# Designing a minibinder against a DUF1413 protein

The target is a DUF1413 domain-containing protein from the Burkholderia cepacia complex.

Target sequence: MLKIEANLPDDLAAALLTAAANEEMSIEEFAIHVFREHLKVSSPAPADIFMSALVMAIEVAGYQPHGKEFVLADLIEPTTWSLLEPGQRKQIGKKFRQKVEKDGVAKFVRRRSDNHAVYARA

Starting binder sequence: QEEEELKELAELLGFDPESQAEFQRLLARYREVKENGDIEEIERFRKEMTEFVEKNIKKIKTREALVLLINAVNKLWVALMKKLYQ

Computed backbone of the complex, before any changes:
């Protein structure tokens, strides 16, 4: 969980309080709502970035030593991973599993308690 | 070569002169780490590369330039991961 602290100008603070009350939300709930609307109105990572992440993950999976266990996120460059929305991360995970199991590169082994899928290099 | 693509990309992305100088130093280190780096040096360089990208990605003004940067960085990432596990 990320915590954010900010000093708001008085006019913005007053407007935020009014807007949150109108929506019957706390300030925190309203701020999160605004972030979700604004950021979701922003496009998800471009399809080219999504495909680059998938191709990279598949190739790097093939470099893992036989029998080694790994999770998808460790195969992807961290900045590229951070650009993917949660829905895109789910989609890339699905496509990654399909490809590596079809090609015999890796197999799903188990799901960790933090919900990451663990694979083993075939 | 990934190194030549990254140099060309830096010029196209319009990194400021300080960022361009940092990027050239990063490429020089990439060459050394790729040829002679041990596991710890490769891992340290990967972290430094990611930090450089995160710091400078905010200066990207177009989607096309963003895609070019990410694709080039991913090629470096793949090359380093290949060396790490050979």
């Amino acid at each position: 969980m990320l915590k954010i602290e900010a000093n708001l100008p008085d006019d913005l603070a007053a407007a935020l309080l009014t807007a949150a009350a109108n929506e019957e939300m706390s300030i925190e709930e309203f701020a999160i709502h605004v972030f979700r609307e604004h950021l979701k109105v922003s496009s998800p990572a471009p399809a080219d970035i999504f495909m680059s992440a998938l191709v990279m993950a598949i190739e790097v999976a093939g470099y893992q030593p036989h029998g080694k266990e790994f999770v998808l996120a460790d195969l992807i460059e961290p900045t590229t991973w951070s650009l993917l929305e949660p829905g895109q991360r789910k989609q890339i995970g699905k496509k990654f599993r399909q490809k590596v199991e079809k090609d015999g590169v890796a197999k799903f082994v188990r799901r960790r308690s933090d919900n990451h899928a663990v694979y083993a290099r075939a | 070569q990934e190194e030549e693509e990254l140099k060309e990309l830096a010029e196209l992305l319009g990194f400021d002169p300080e960022s361009q100088a940092e990027f050239q130093r990063l490429l020089a280190r990439y060459r050394e780490v790729k040829e002679n780096g041990d596991i710890e040096e490769i891992e340290r360089f990967r972290k430094e590369m990611t930090e450089f990208v995160e710091k400078n990605i905010k200066k990207i003004k177009t989607r096309e330039a963003l895609v070019l940067l990410i694709n080039a960085v991913n090629k470096l990432w793949v090359a380093l991961m290949k060396k790490l596990y050979q």

Every structure and outcome here is a computational prediction, and none comes from an assay.

## Trial 1

Would the binder replacements V67Y and N74I strengthen its modelled grip on the target?

Prediction: No, they weaken the grip. Both sit on the binder's fourth helix. Y67 keeps valine's contact with target D48 but loses I49. I74 lies against target S52 and M56, but its nonpolar side chain cannot make asparagine's hydrogen bonds to S52 and T80. Either loss could be responsible.

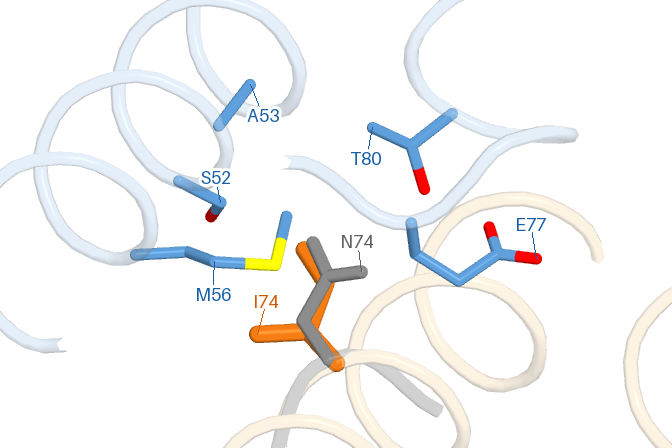
N74I beside target S52, M56 and T80, with the old side chain gray, the new one orange and target residues blue. The close-ups each come from a single predicted structure, whose polar contacts are dashed; the description keeps to bonds found in a majority of the models.

## Trial 2

Is the combination of R63F, N74H and Y85F an upgrade?

Prediction: No, a severe downgrade. Beforehand, these fourth-helix positions span the interface: R63 touches target P46, N74 hydrogen-bonds to target S52 and T80, and Y85 rests on target Y63, Q64 and P65. Afterward, the binder cannot be placed reliably, so the contacts cannot identify a culprit.

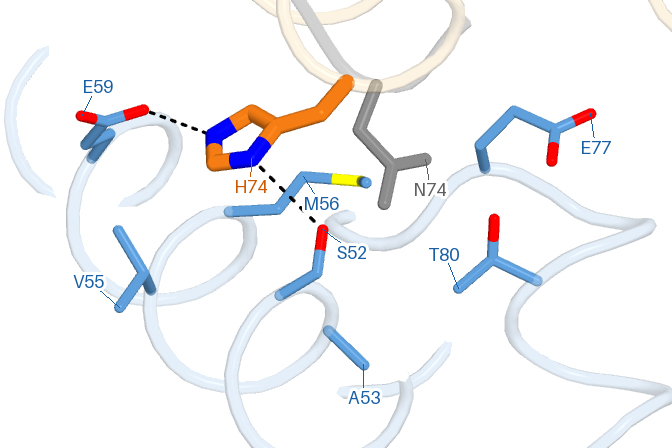
N74H among target residues including S52, M56 and T80.

## Trial 3

Suppose E54Q and I57A were present in the binder's third helix. Would predicted binding be poorer?

Prediction: Yes, poorer. Q54 settles against target T79, which glutamate only grazes, but the short A57 gives up isoleucine's contact with target L83. The lost hydrophobic contact may outweigh the gain, although neither replacement is tested alone.

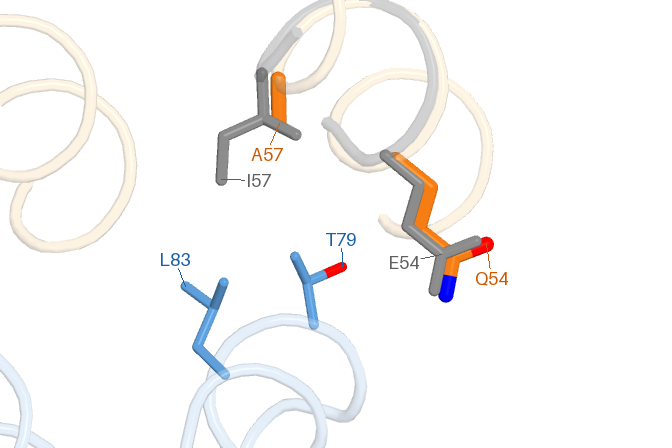
E54Q and I57A with target T79 and L83.

## Trial 4

Would D16S tighten the binder's computed hold on the target?

Prediction: No, binding stays roughly where it was. Position 16 lies in a binder loop, and neither aspartate nor serine makes lasting contact with the target. Its negative charge appears to matter little.

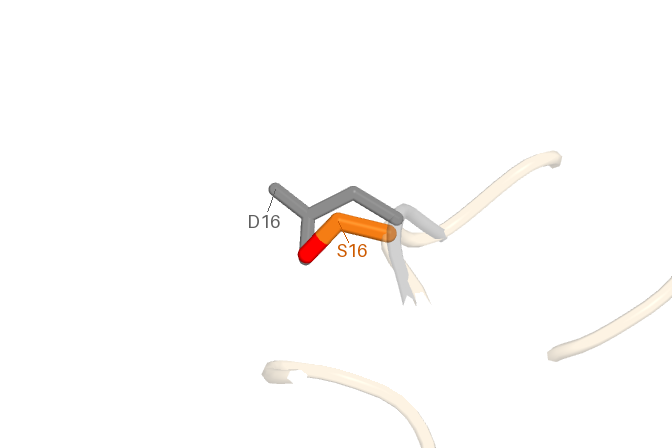
D16S, with the old binder overlaid on the new pose and no target residue near enough to draw.

## Trial 5

Is K82F, on the binder's fourth helix, an upgrade?

Prediction: No, more of a sidegrade. Lysine and phenylalanine both lean on target Y63. The hydrocarbon stretch of lysine may already supply what this contact needs, leaving little for an aromatic ring to add.

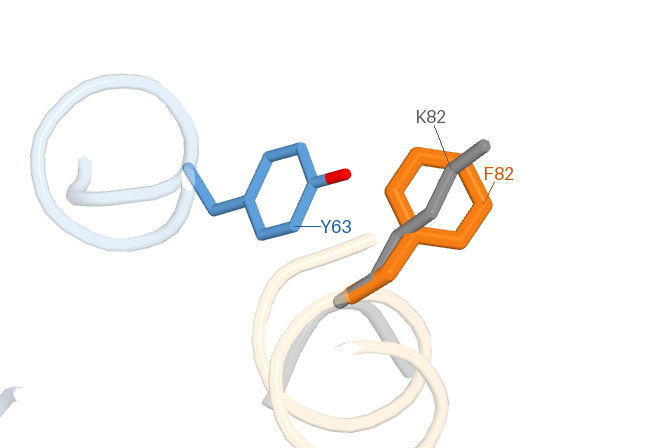
K82F next to target Y63.

## Trial 6

Suppose the binder carried E54M and N74Y. Would it be expected to bind more poorly?

Prediction: Yes, more poorly. M54 turns a glancing touch on target T79 into packing against P78 and T79. Y74 keeps target M56, reaches V55 and hydrogen-bonds to E59, but forfeits asparagine's bonds to S52 and T80. A small polar side chain may suit this spot better, though M54 could share the blame.

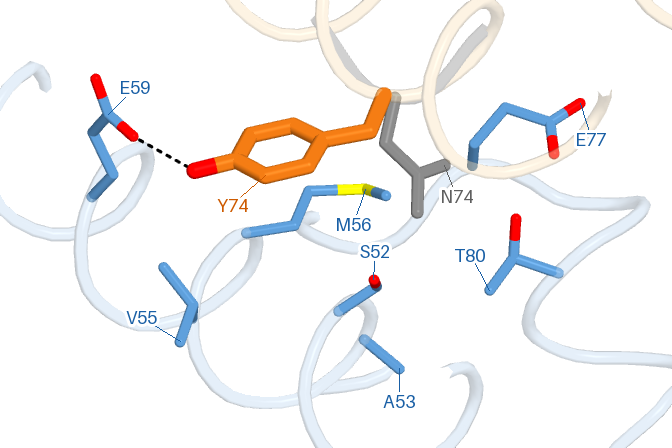
N74Y with target residues including S52, V55, M56, E59 and T80.

## Trial 7

Would V67D with I70E strengthen the binder's predicted grip?

Prediction: No, the pair weakens it greatly. In the best design so far, V67 touches target D48 and I49, while I70 nestles against target I49, T80 and L83. The variant has no dependable bound arrangement. Plausibly, D67 repels target D48, and E70 is costly to bury against hydrophobic side chains.

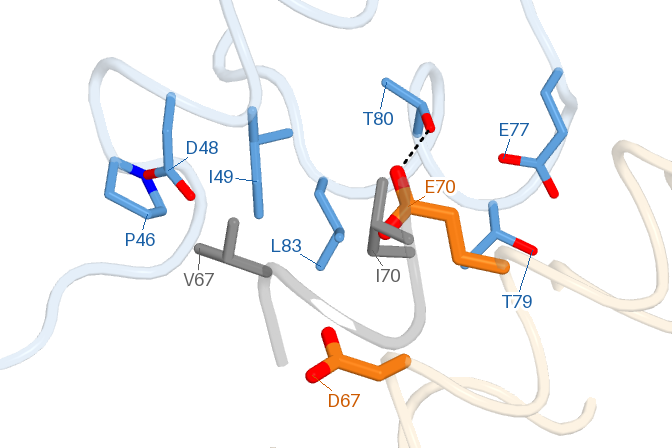
V67D and I70E near target D48, I49, T80 and L83.

## Trial 8

Is E54D together with Y85R an upgrade?

Prediction: No, a downgrade. D54 gains a hydrogen bond to target T79, but R85 retains only target Y63, losing Q64 and P65. Tyrosine's flat ring probably covers this patch better than a flexible, charged arginine, although the two replacements are not separated here.

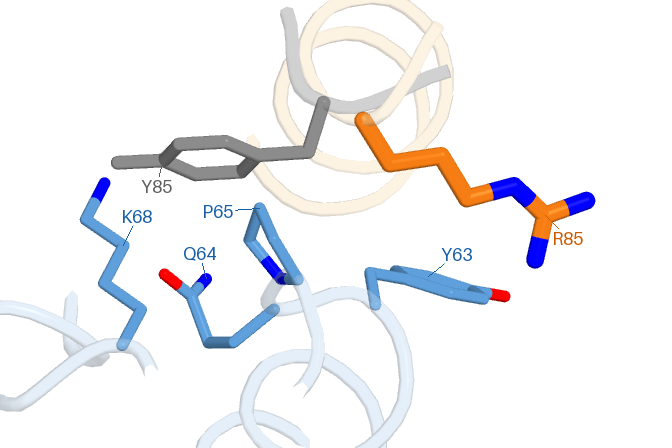
Y85R with target Y63, Q64, P65 and K68.

## Trial 9

Suppose W77M were present in the fourth helix. Would the model make this a poorer binder?

Prediction: Yes, a far poorer one. Binder W77 fits against target M56, I76, E77 and P78 and hydrogen-bonds to the backbone of L75. With methionine, the binder's placement becomes uncertain. Methionine is hydrophobic too, but lacks the broad ring and its NH donor, which likely make tryptophan an anchor.

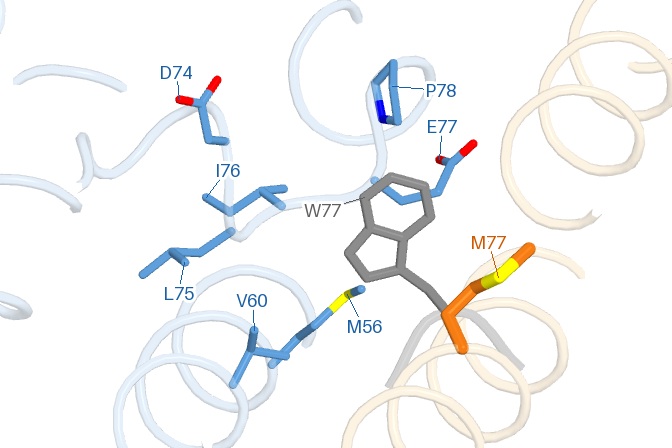
W77M amid target M56, L75, I76, E77 and P78.

## Trial 10

Would M49F and V53A, in the third helix, strengthen the binder's modelled grip?

Prediction: Yes, they strengthen binding, and both are carried forward. Position 49 has no persistent target contact before or after, and A53 loses valine's contact with target T79. The gains appear elsewhere: binder R46 forms a salt bridge with target E77, binder E54 hydrogen-bonds to target T79, and binder W77 adds packing against target L75. The pair may let the third helix seat more favorably.

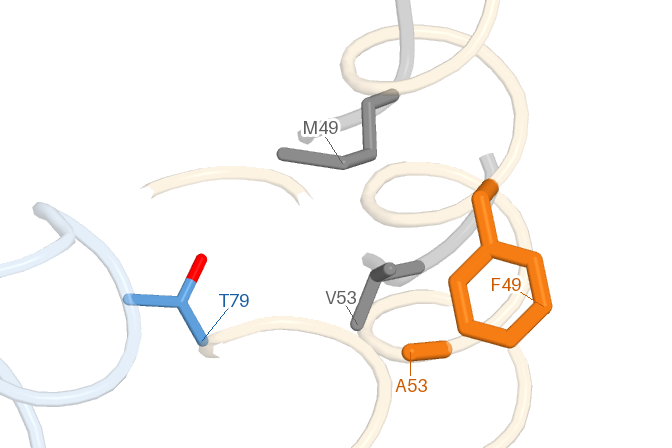
M49F and V53A with target T79.

## Trial 11

Is R46A, in the binder's third helix, an upgrade?

Prediction: No, a major downgrade. Alanine removes the salt bridge to target E77. Binder E54 also loses its hydrogen bond to target T79, and binder W77 its packing against target L75. New contacts from binder T50 to target E77 and T79 do not compensate, suggesting that arginine helps organize this region.

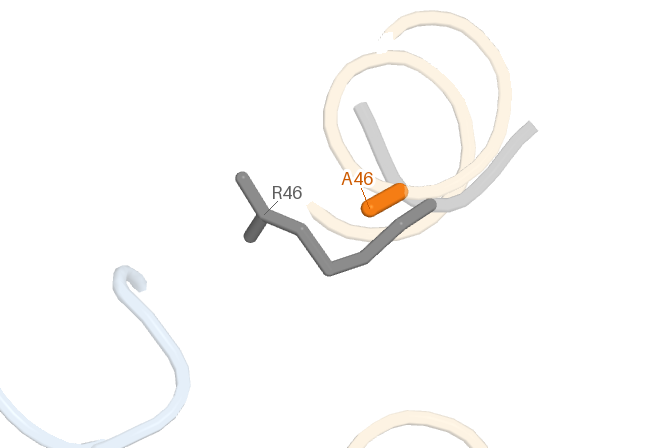
R46A, with the old binder superimposed on the new pose and no target residue within drawing range.

## Trial 12

Suppose V67L, V78L and Q86P were present. Would computed binding be poorer?

Prediction: Yes, much poorer. L67 reaches target I49 as well as D48, but L78 only skims target M56, E59 and V60, whereas valine sits against M56 and E59. Terminal position 86 stays off the interface. Binder N71 loses its hydrogen bond to target S52, and binder E54 its packing against target T79. The larger leucines may shift the fourth helix, though proline's part is unknown.

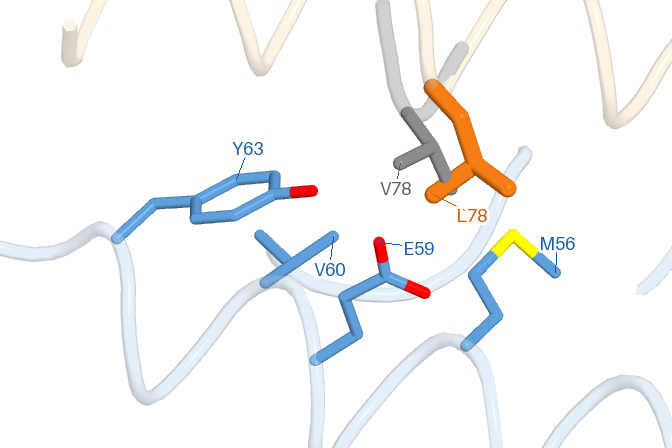
V78L facing target M56, E59, V60 and Y63.

## Trial 13

Would F15L be expected to strengthen the binder's hold?

Prediction: Yes, it strengthens binding and joins the best design so far. Neither phenylalanine nor leucine at this loop position engages the target consistently, so the contacts do not explain the result.

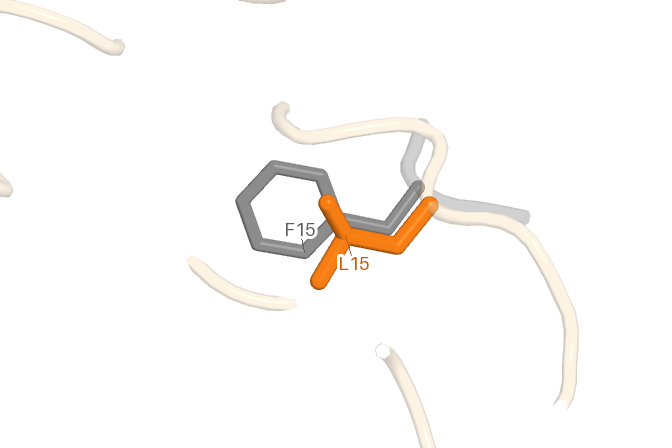
F15L, with no target residue close enough to show.

## Trial 14

Is the set E54D, K58P and R63D an upgrade?

Prediction: Yes, an upgrade, and all three are kept. D54 preserves the hydrogen bond to target T79 with less packing, and third-helix position 58 remains outside the interface. D63 still touches target P46 but gives up arginine's salt bridge to D48. Binder V67 gains target P46, while binder I57 loses target L83. These mixed changes offer no clear explanation, and no single replacement earns the credit.

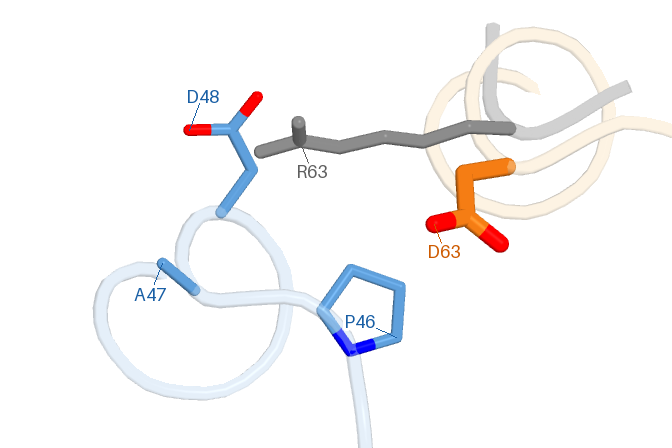
R63D beside target P46, A47 and D48.

## Trial 15

Suppose the binder had W77K and Y85R. Would its predicted binding be poorer?

Prediction: Yes, far poorer. K77 keeps target M56 and E77 but loses L75, I76 and P78, and its hydrogen bond moves from the backbone of L75 to that of D74. R85 holds only target Y63, dropping Q64, P65 and the hydrogen bond that tyrosine now makes to K68. Slender, charged side chains seem unable to stand in for the broad rings.

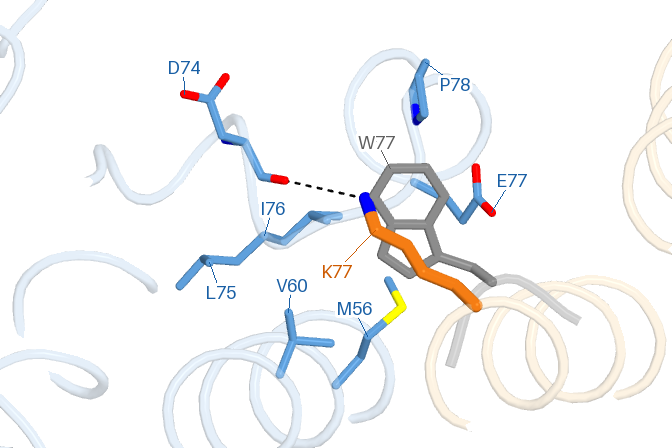
W77K with target residues including M56, D74, L75 and E77.

## Trial 16

Would T50S with T62S strengthen the binder's computed grip?

Prediction: No, binding stays about level. On the third helix, S50 hydrogen-bonds to target E77, which threonine only brushes, and binder I57 regains target L83. Loop position 62 has no regular target partner either way. The added contacts bring no evident benefit, and the pair is not kept.

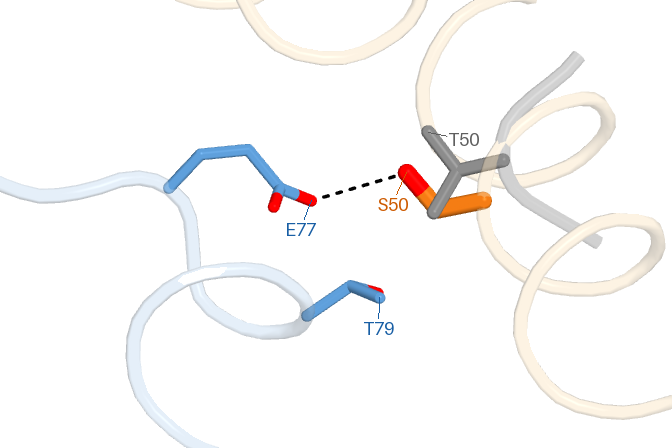
T50S near target E77 and T79.

## Trial 17

Is T50S an upgrade when paired with E51A?

Prediction: No, a sidegrade. This time S50, like threonine, merely grazes target E77 and T79, and neighboring position 51 makes no sustained contact before or after. Serine and threonine, both small and hydroxyl-bearing, look roughly interchangeable here.

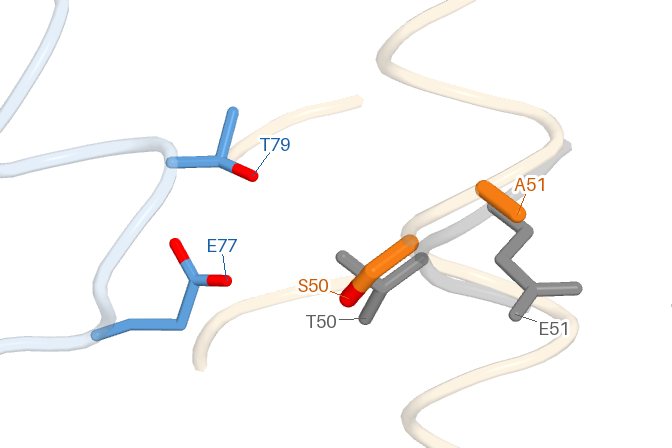
T50S and E51A with target E77 and T79.

## Trial 18

Suppose N74L, V78R and Y85G were present. Would the modelled binder be a poorer one?

Prediction: Yes, a poorer one. L74 touches target S52, M56 and T80 but cannot keep the hydrogen bond to T80. R78 retains target M56 and adds Y63 and a salt bridge to E59. G85, lacking a side chain, loses target Q64, P65 and K68 and scarcely reaches Y63. The losses at 74 and 85 may outweigh anything arginine offers.

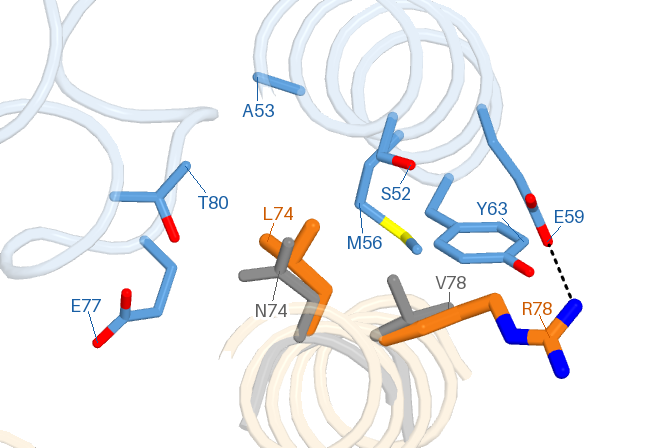
N74L and V78R among target S52, M56, E59, Y63 and T80.

## What this target wants from a binder

The best design overall carries F15L, M49F, V53A, E54D, K58P and R63D. It is predicted to bind far better than the start, with a confidently modelled interface.

Final binder sequence: QEEEELKELAELLGLDPESQAEFQRLLARYREVKENGDIEEIERFRKEFTEFADKNIPKIKTDEALVLLINAVNKLWVALMKKLYQ

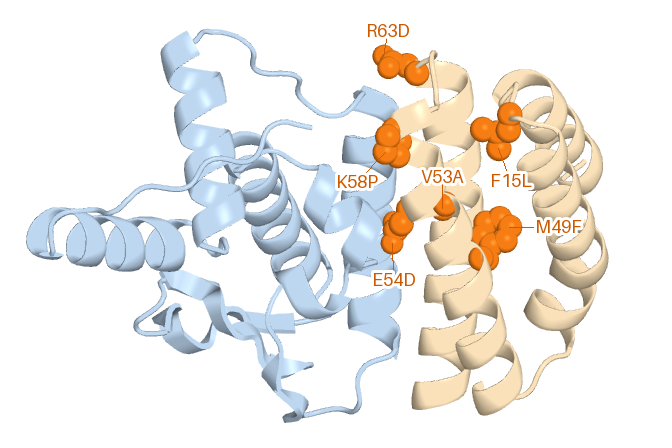
The final complex, with the target pale blue, the binder pale orange and side chains that differ from the start as orange spheres.

The predictions favor an interface carried by the binder's fourth helix. The clearest preference is tryptophan at 77, covering target M56 and L75 through P78 while hydrogen-bonding to the backbone. Trials with combined replacements also point to tyrosine at 85 for target Y63 through P65, and asparagine at 74 for a hydrogen bond to target T80. Compact hydrophobic side chains appear suitable at binder 67 and 70, against target I49, and at binder 78, against target M56. Binder N71 hydrogen-bonds to target S52, but alternatives are untested.

On the third helix, the predictions favor F49 with A53 and a hydrogen-bonding partner for target T79 at position 54. They also favor arginine over alanine at 46, although its salt bridge is not a steady feature of the final model. Away from the interface, they prefer leucine to phenylalanine at 15. Serine at 50 and phenylalanine at 82 are tolerated.

The predictions argue against removing the rings at 77 and 85, putting acids at both 67 and 70, or placing bulky or nonpolar side chains at 74. They generally favor preserving these central contacts over trading them for new ones.